Scientist: The target is an ArsR family transcriptional regulator from the Terrabacteria group: MKKDTLSLIFTALADPTRRKILTRLAQSEATVKEVSEPFEISAPAISQHIKVLERAGLVERTSKGQWRTLTIRTEPLNEASAWVEKHRSEWNQRFDTLEEHLNTMTKKEEQ

The starting nanobody, numbered sequentially rather than by an antibody scheme, is: QLQLVESGGGLVQPGGSLRLSCAASGFTSNFPGEAWVRQPHGKGLEYIATINPDSGSTWYSDSVKGRFTISRDNAKNTLYLQMNSLKPEDTAMYYCAKTLFPFIPDFVEPYKGQGTQVTVSS

In silico complex, binder last:
């Protein structure tokens, strides 16, 4: 995973409105108008949020006939989640190893 | 139409067990994670267990770790929560949920069902 890609993902996820947009798109694809309806902000402001999501690879536009729809891309979310999960797992292993060194006992009690 | 339907709640004595089920329909595979969340009366939502249906990886809150088990039957599109050694503190409305970030609770608002009540009382 490239450092720039991960930074774009987490930067895009830092905003609560963008997280709500993603949750809406995870339910079904939608037009910009449909995504905008639950928010009390301007359509241009929503469109700027969508651009940030697109740059991060989290959203793509597709054409279905005459319509441009937005769809979520879950691959970057899975990459970000895997990165978080890996760090949590590595921290747990380091803690378990320290306890085991101290007493040569059960994994949890030694660490 | 997107539906999450919880069942299996009820009244149980301390130390007892319950198994909750959640049937999902109308969803595509656009949510990376599934979860059980609970809400005690007059309090906020608490994530208690998550699962990534693709990897099978799970997470549990400290309040339920070792007592509760999340699992999934992919063929039936059904999520389960086995609750053992129940305590009065476990009394809450329990919701099945879909989430974008199963390993970072509260980072993203979940999509949840209507819930099933669990009451642990003598």
């Amino acid at each position: 995973m490239k450092k720039d890609t991960l930074s774009l993902i987490f930067t895009a996820l830092a905003d609560p409105t963008r997280r709500k947009i993603l949750t809406r798109l995870a339910q079904s694809e939608a037009t910009v108008k449909e995504v905008s309806e639950p928010f009390e902000i301007s359509a241009p402001a929503i469109s700027q949020h969508i651009k940030v999501l697109e740059r991060a690879g989290l959203v793509e536009r597709t054409s279905k006939g005459q319509w441009r729809t937005l769809t979520i891309r879950t691959e970057p979310l899975n990459e970000a989640s895997a990165w978080v999960e890996k760090h949590r797992s590595e921290w747990n292993q380091r803690f378990d190893t320290l306890e085991e060194h101290l007493n040569t006992m059960t994994k949890k009690e030694e660490q | 139409q997107l539906q999450l339907v919880e069942s299996g709640g009820g009244l149980v004595q301390p130390g007892g067990s319950l198994r909750l089920s959640c049937a999902a329909s109308g969803f595509t595979s656009n949510f990376p994670g599934e979860a059980w969340v609970r809400q005690p009366h007059g309090k906020g939502l608490e994530y208690i267990a998550t699962i990534n249906p693709d990897s099978g990886s799970t997470w549990y809150s400290d309040s339920v770790k070792g007592r509760f088990t999340i699992s999934r039957d992919n063929a039936k599109n059904t999520l389960y929560l086995q609750m053992n050694s129940l305590k009065p503190e476990d009394t809450a409305m329990y919701y099945c949920a879909k989430t974008l970030f199963p390993f970072i609770p509260d980072f993203v608002e979940p999509y949840k069902g209507q819930g099933t009540q669990v009451t642990v009382s003598s």

What is the site like?

Colleague: It is mostly helical, mixing hydrophobic and polar residues. Nanobody Pro32, Leu100, Phe101 and Phe107 cover a patch formed by target Leu13, Leu22 and Leu77, while nanobody Leu2 and Tyr111 meet target Gln27. All structures and binding outcomes here are computed predictions, not measurements.

Scientist: What does Thr28Tyr + Asn30Ile do to the nanobody?

Colleague: Predicted affinity falls. The original side chains only graze target Gln27 and Thr74, respectively. Larger, less polar groups may fit poorly there, but the candidate has no reliable pose to show why.

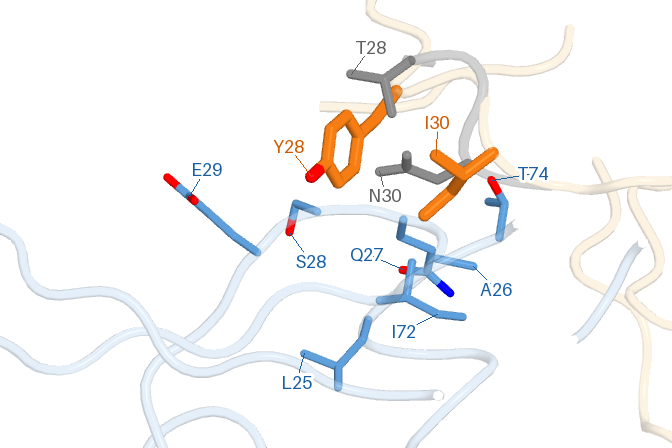
Thr28Tyr + Asn30Ile near target Gln27 and Thr74, with old side chains gray, new ones orange and target residues blue. The close-ups each come from a single predicted structure, whose polar contacts are dashed; the text goes by what most predictions agree on, which may be fewer bonds.

Scientist: And Pro53Leu + Ser57Asn + Val108Ile?

Colleague: Predicted affinity rises, making this the current lead. Nanobody Ile108 rests against target Arg19, which valine only brushed, while contacts at 53 and 57 are unchanged. Nanobody Phe101 gains target Val84, and nanobody Pro32 loses target Leu77. Isoleucine's extra carbon may help, but no swap is isolated.

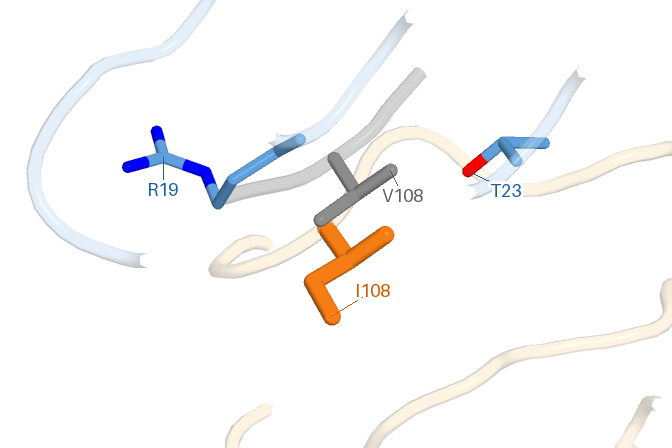
Val108Ile beside target Arg19 and Thr23.

Scientist: What about Thr58Tyr + Leu100Ile on that lead?

Colleague: The pair is predicted to be tolerated, with no real change, and is not kept. Position 58 makes no lasting contact either way. Isoleucine at 100 retains target Leu22 and Leu77 but trades Ala26 and Ile72 for Thr23, suggesting that a similarly sized aliphatic group can serve.

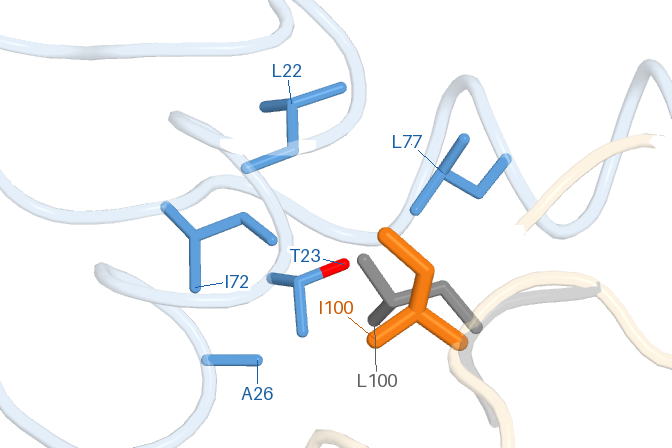
Leu100Ile among target Leu22, Thr23, Ala26, Ile72 and Leu77.

Scientist: How does Phe31Thr + Asn52His + Phe101Ile fare?

Colleague: It is expected to be a far weaker binder, with no dependable pose. In the current lead, Phe31 touches target Ala26 and Gln27, Asn52 hydrogen-bonds to target Glu85, and Phe101 lies against target Phe10, Ala80, Ser81 and Val84. Removing both rings probably sacrifices considerable packing.

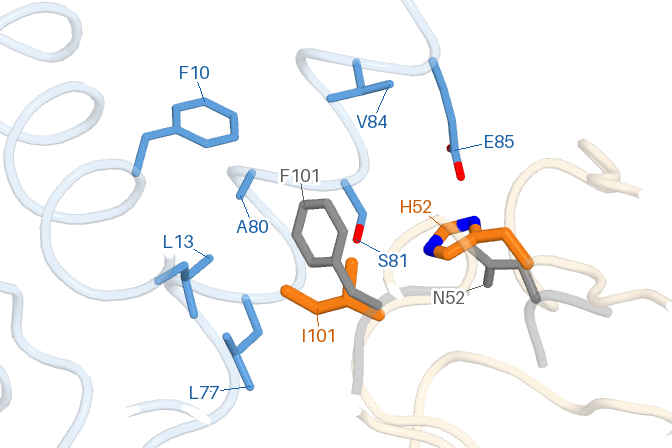
Asn52His + Phe101Ile near target Phe10, Val84 and Glu85.

Scientist: And Asn52Val + Phe101Pro + Ile104Leu?

Colleague: This is predicted to be damaging, and its placement is uncertain. Valine cannot reproduce asparagine's hydrogen bond to target Glu85, proline lacks phenylalanine's broad face, and leucine reshapes a side chain touching target Val84. Any of these could contribute.

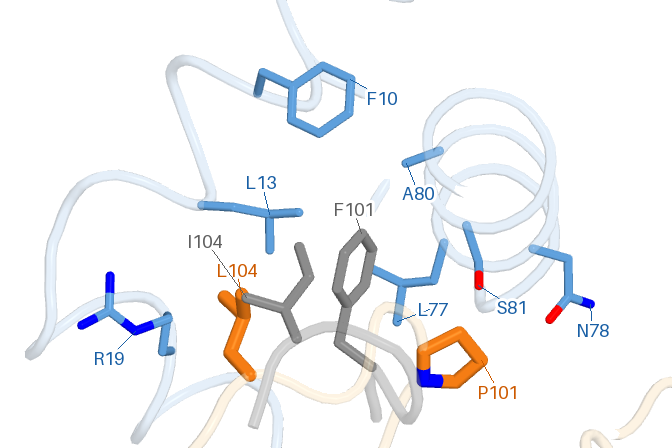
Phe101Pro + Ile104Leu near target Phe10, Leu13 and Arg19.

Scientist: What happens with Leu53Tyr + Phe101Leu?

Colleague: Predicted affinity falls, and no clear pose emerges. Nanobody Leu53 has no stable contact, so losing the ring against target Phe10 and Ala80 is the likelier cause, though that is an inference.

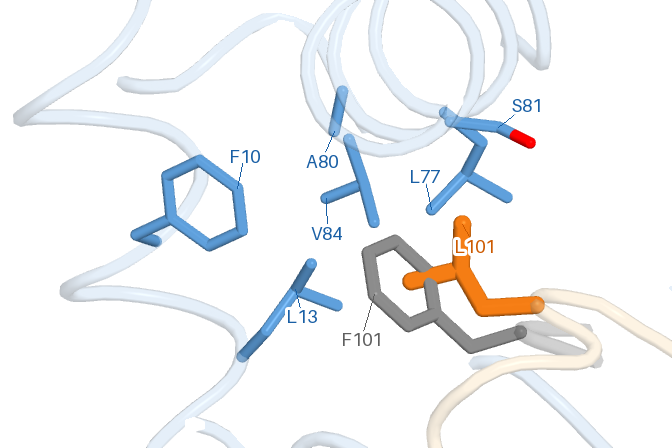
Phe101Leu facing target Phe10, Ala80, Ser81 and Val84.

Scientist: And Ser29Thr + Asn52Tyr?

Colleague: This candidate is expected to be a stronger binder and becomes the current lead. Unlike serine, Thr29 meets target Ala26 and hydrogen-bonds to its backbone. Tyr52 replaces asparagine's bond to target Glu85 with packing against Ser81 and Glu85 and a hydrogen bond to Arg88, plausibly using both ring and hydroxyl. The pose also shifts, restoring nanobody Pro32 against target Leu77 but losing some contact with Arg19 and Val84.

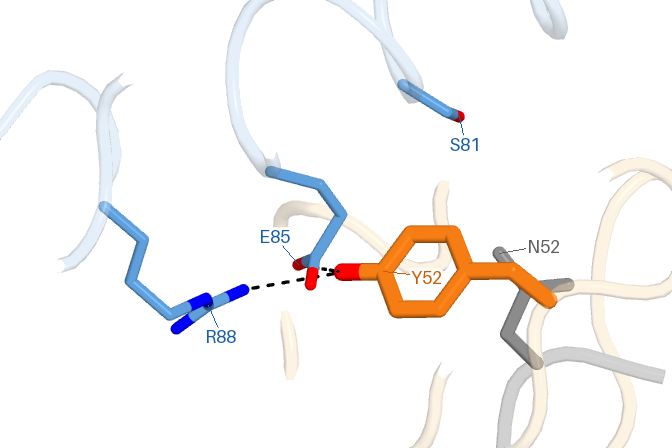
Asn52Tyr beside target Ser81, Glu85 and Arg88.

Scientist: From there, what does Tyr52Ser + Leu100Trp + Pro102Tyr do?

Colleague: Predicted affinity falls sharply, leaving no trustworthy pose. Serine lacks tyrosine's reach, and tryptophan may crowd the space leucine fills among target Leu22, Ala26, Ile72 and Leu77. Nanobody Pro102 only skims target Ser81, but could shape its own loop.

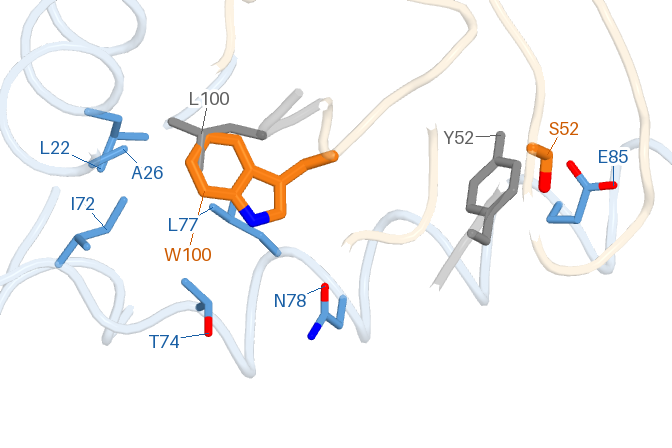
Tyr52Ser + Leu100Trp with target Leu22, Ile72, Leu77 and Glu85.

Scientist: How about Tyr52Ala + Phe103Tyr + Asp106Asn?

Colleague: That set is predicted to be very damaging, and its geometry is unresolved. Alanine removes the ring at 52. Nanobody Phe103 contacts target Leu13, Ala80, Ser81 and Val84, a largely nonpolar surface where an added hydroxyl might be costly. Nanobody Asp106 has no persistent partner in this lead.

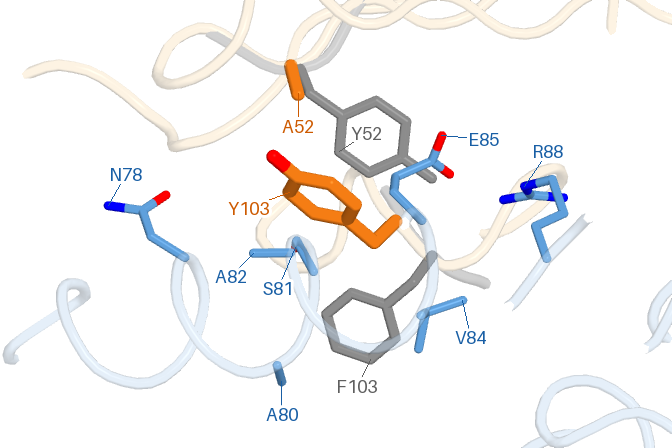
Tyr52Ala + Phe103Tyr laid onto the earlier pose, near target Ser81, Val84 and Glu85.

Scientist: And Tyr52His + Ile104Asp?

Colleague: A much weaker binder is expected, without a credible pose. Histidine may not span target Ser81, Glu85 and Arg88 as tyrosine does. Nanobody Ile104 only grazes target Arg19, so its contacts say little about adding a charge there.

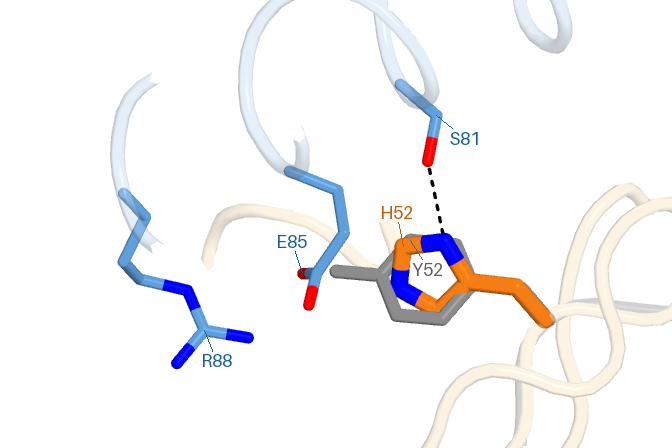
Tyr52His beside target Ser81, Glu85 and Arg88.

Scientist: What comes of Pro32Val + Pro110Ala?

Colleague: Predicted affinity rises sharply, and this becomes the current lead. Val32 keeps target Leu77 but drops Asn78, and Ala110 touches target Thr23 less than proline did. The pose shifts, with nanobody Tyr111 hydrogen-bonding to target Gln27's side chain instead of its backbone. These contacts hardly explain so large a gain; removing the prolines may let the loops settle better.

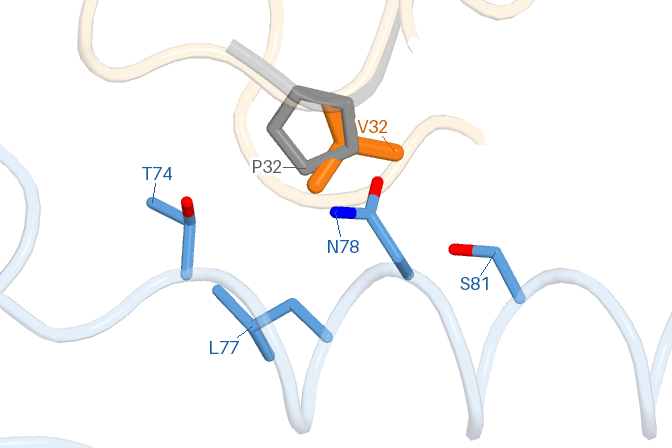
Pro32Val near target Leu77 and Asn78.

Scientist: On that background, what about Leu100Tyr + Phe101Thr?

Colleague: The pair is predicted to be severely damaging, and the candidate cannot be placed reliably. Tyrosine may be too bulky for leucine's spot between target Leu22 and Leu77, while threonine probably cannot cover target Phe10, Leu13, Ala80 and Ser81 as phenylalanine does.

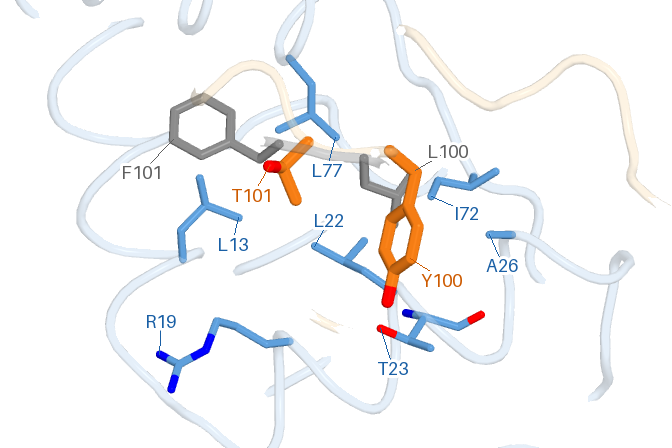
Leu100Tyr + Phe101Thr laid onto the earlier pose, near target Leu13, Leu22 and Leu77.

Scientist: And Leu100Tyr + Phe107Trp?

Colleague: Predicted affinity falls steeply. Nanobody Phe107 sits against target Leu13, Arg19 and Leu22, sharing the last with nanobody Leu100. Enlarging both could overfill that patch, although no firm pose confirms it.

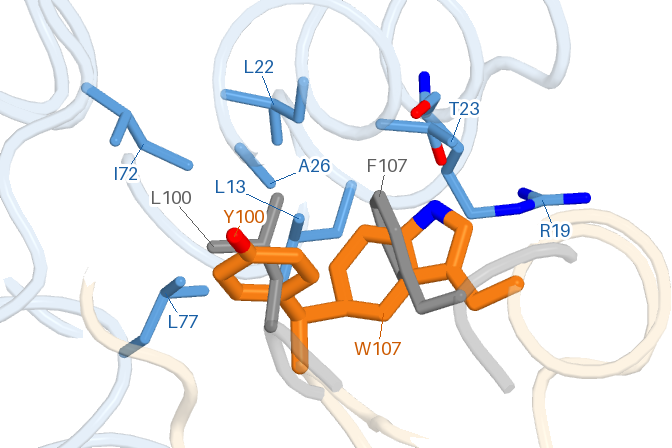
Leu100Tyr + Phe107Trp near target Leu13, Arg19 and Leu22.

Scientist: How does Val32Leu + Asp54Leu + Tyr111Arg compare?

Colleague: It is expected to be a far weaker binder. Leu32 adds contact with target Asn78, while position 54 loses its faint touch there. Arg111 still meets target Gln27, but lacks tyrosine's packing against Thr23 and its hydrogen bonds to both residues, a plausible cost. The hydrogen bond that nanobody Tyr52 makes to target Glu85 in the current lead passes to nanobody Asn57.

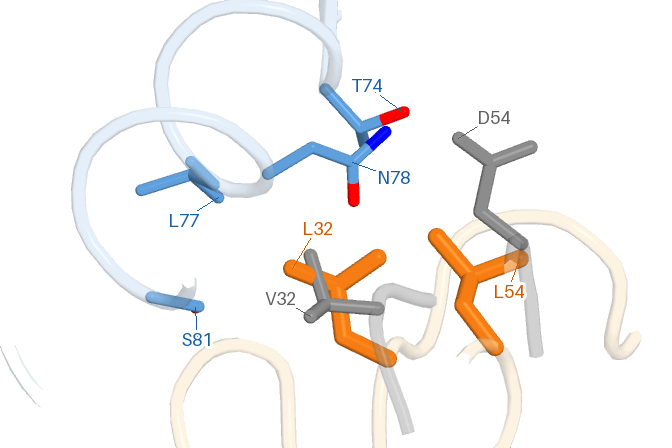
Val32Leu + Asp54Leu near target Leu77 and Asn78.

Scientist: And Asp54Glu + Phe101Leu?

Colleague: Predicted affinity falls. The longer Glu54 gains a hydrogen bond to target Asn78, but Leu101 gives up target Phe10, Leu13 and Ala80, touching only Leu77 and Ser81. Other hydrogen bonds come and go. The new polar contacts seem unable to offset the lost aromatic packing.

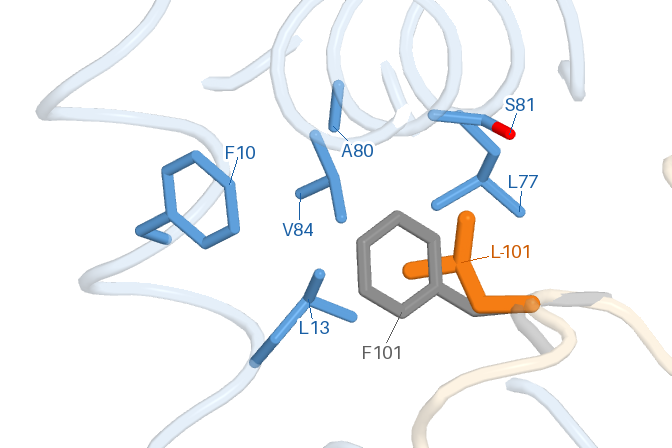
Phe101Leu among target Phe10, Leu13, Leu77 and Ser81.

Scientist: What about Phe27Asn + Phe101Leu + Phe103Glu?

Colleague: This is predicted to be highly damaging, with no settled pose. Besides losing the ring at 101, it puts an acid where phenylalanine lay along target Ser81, Val84, Glu85 and Arg88, possibly repelling Glu85. Nanobody Phe27 has no regular target contact, but might support its loop.

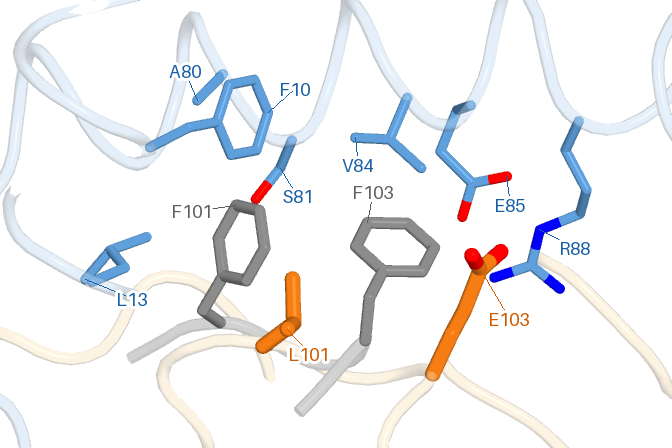
Phe101Leu + Phe103Glu laid onto the earlier pose, near target Phe10, Val84 and Glu85.

Scientist: And Phe101Glu + Asp106Trp?

Colleague: Predicted affinity falls a long way, and the placement is doubtful. Glutamate would bring charge into a mostly hydrophobic patch, while tryptophan cannot keep the salt bridge that Asp106 makes with target Arg19 in the current lead.

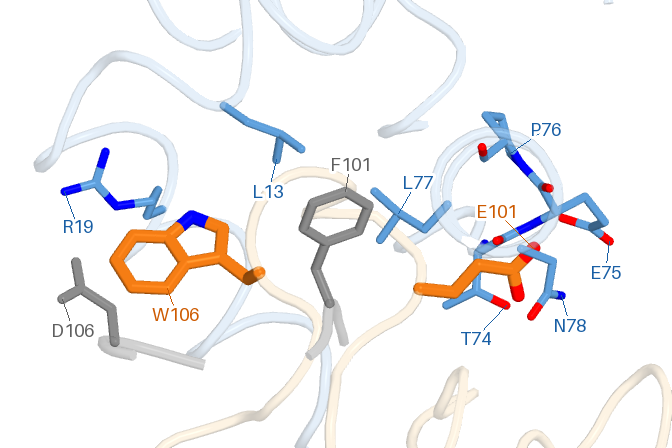
Phe101Glu + Asp106Trp laid onto the earlier pose, near target Leu13, Arg19 and Leu77.

Scientist: Which candidate ranks best overall?

Colleague: The one carrying Ser29Thr + Pro32Val + Asn52Tyr + Pro53Leu + Ser57Asn + Val108Ile + Pro110Ala, expected to be a far stronger binder than the start: QLQLVESGGGLVQPGGSLRLSCAASGFTTNFVGEAWVRQPHGKGLEYIATIYLDSGNTWYSDSVKGRFTISRDNAKNTLYLQMNSLKPEDTAMYYCAKTLFPFIPDFIEAYKGQGTQVTVSS

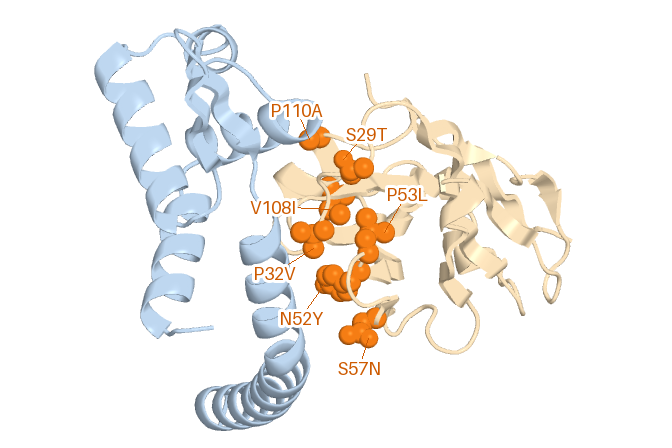
The final complex, with the target pale blue, the nanobody pale orange and side chains differing from the start as orange spheres.

Scientist: So what does this target want from a binder?

Colleague: The predictions favor a hydrophobic center: a leucine-sized aliphatic group at nanobody position 100 against target Leu22 and Leu77, and phenylalanines at 101, 103 and 107 covering target Phe10, Leu13 and Val84. Around it, they favor nanobody Tyr52 hydrogen-bonding to target Glu85, nanobody Asp106 pairing with target Arg19, and nanobody Tyr111 engaging target Thr23 and Gln27. Valine at 32 and alanine at 110 are preferred, as a pair, over prolines.

They disfavor candidates with large aromatics at 100, nonaromatic residues at 101, acids at 103 or 104, or replacements for the tyrosines at 52 and 111. Because the swaps come in groups, each single-position preference remains an inference.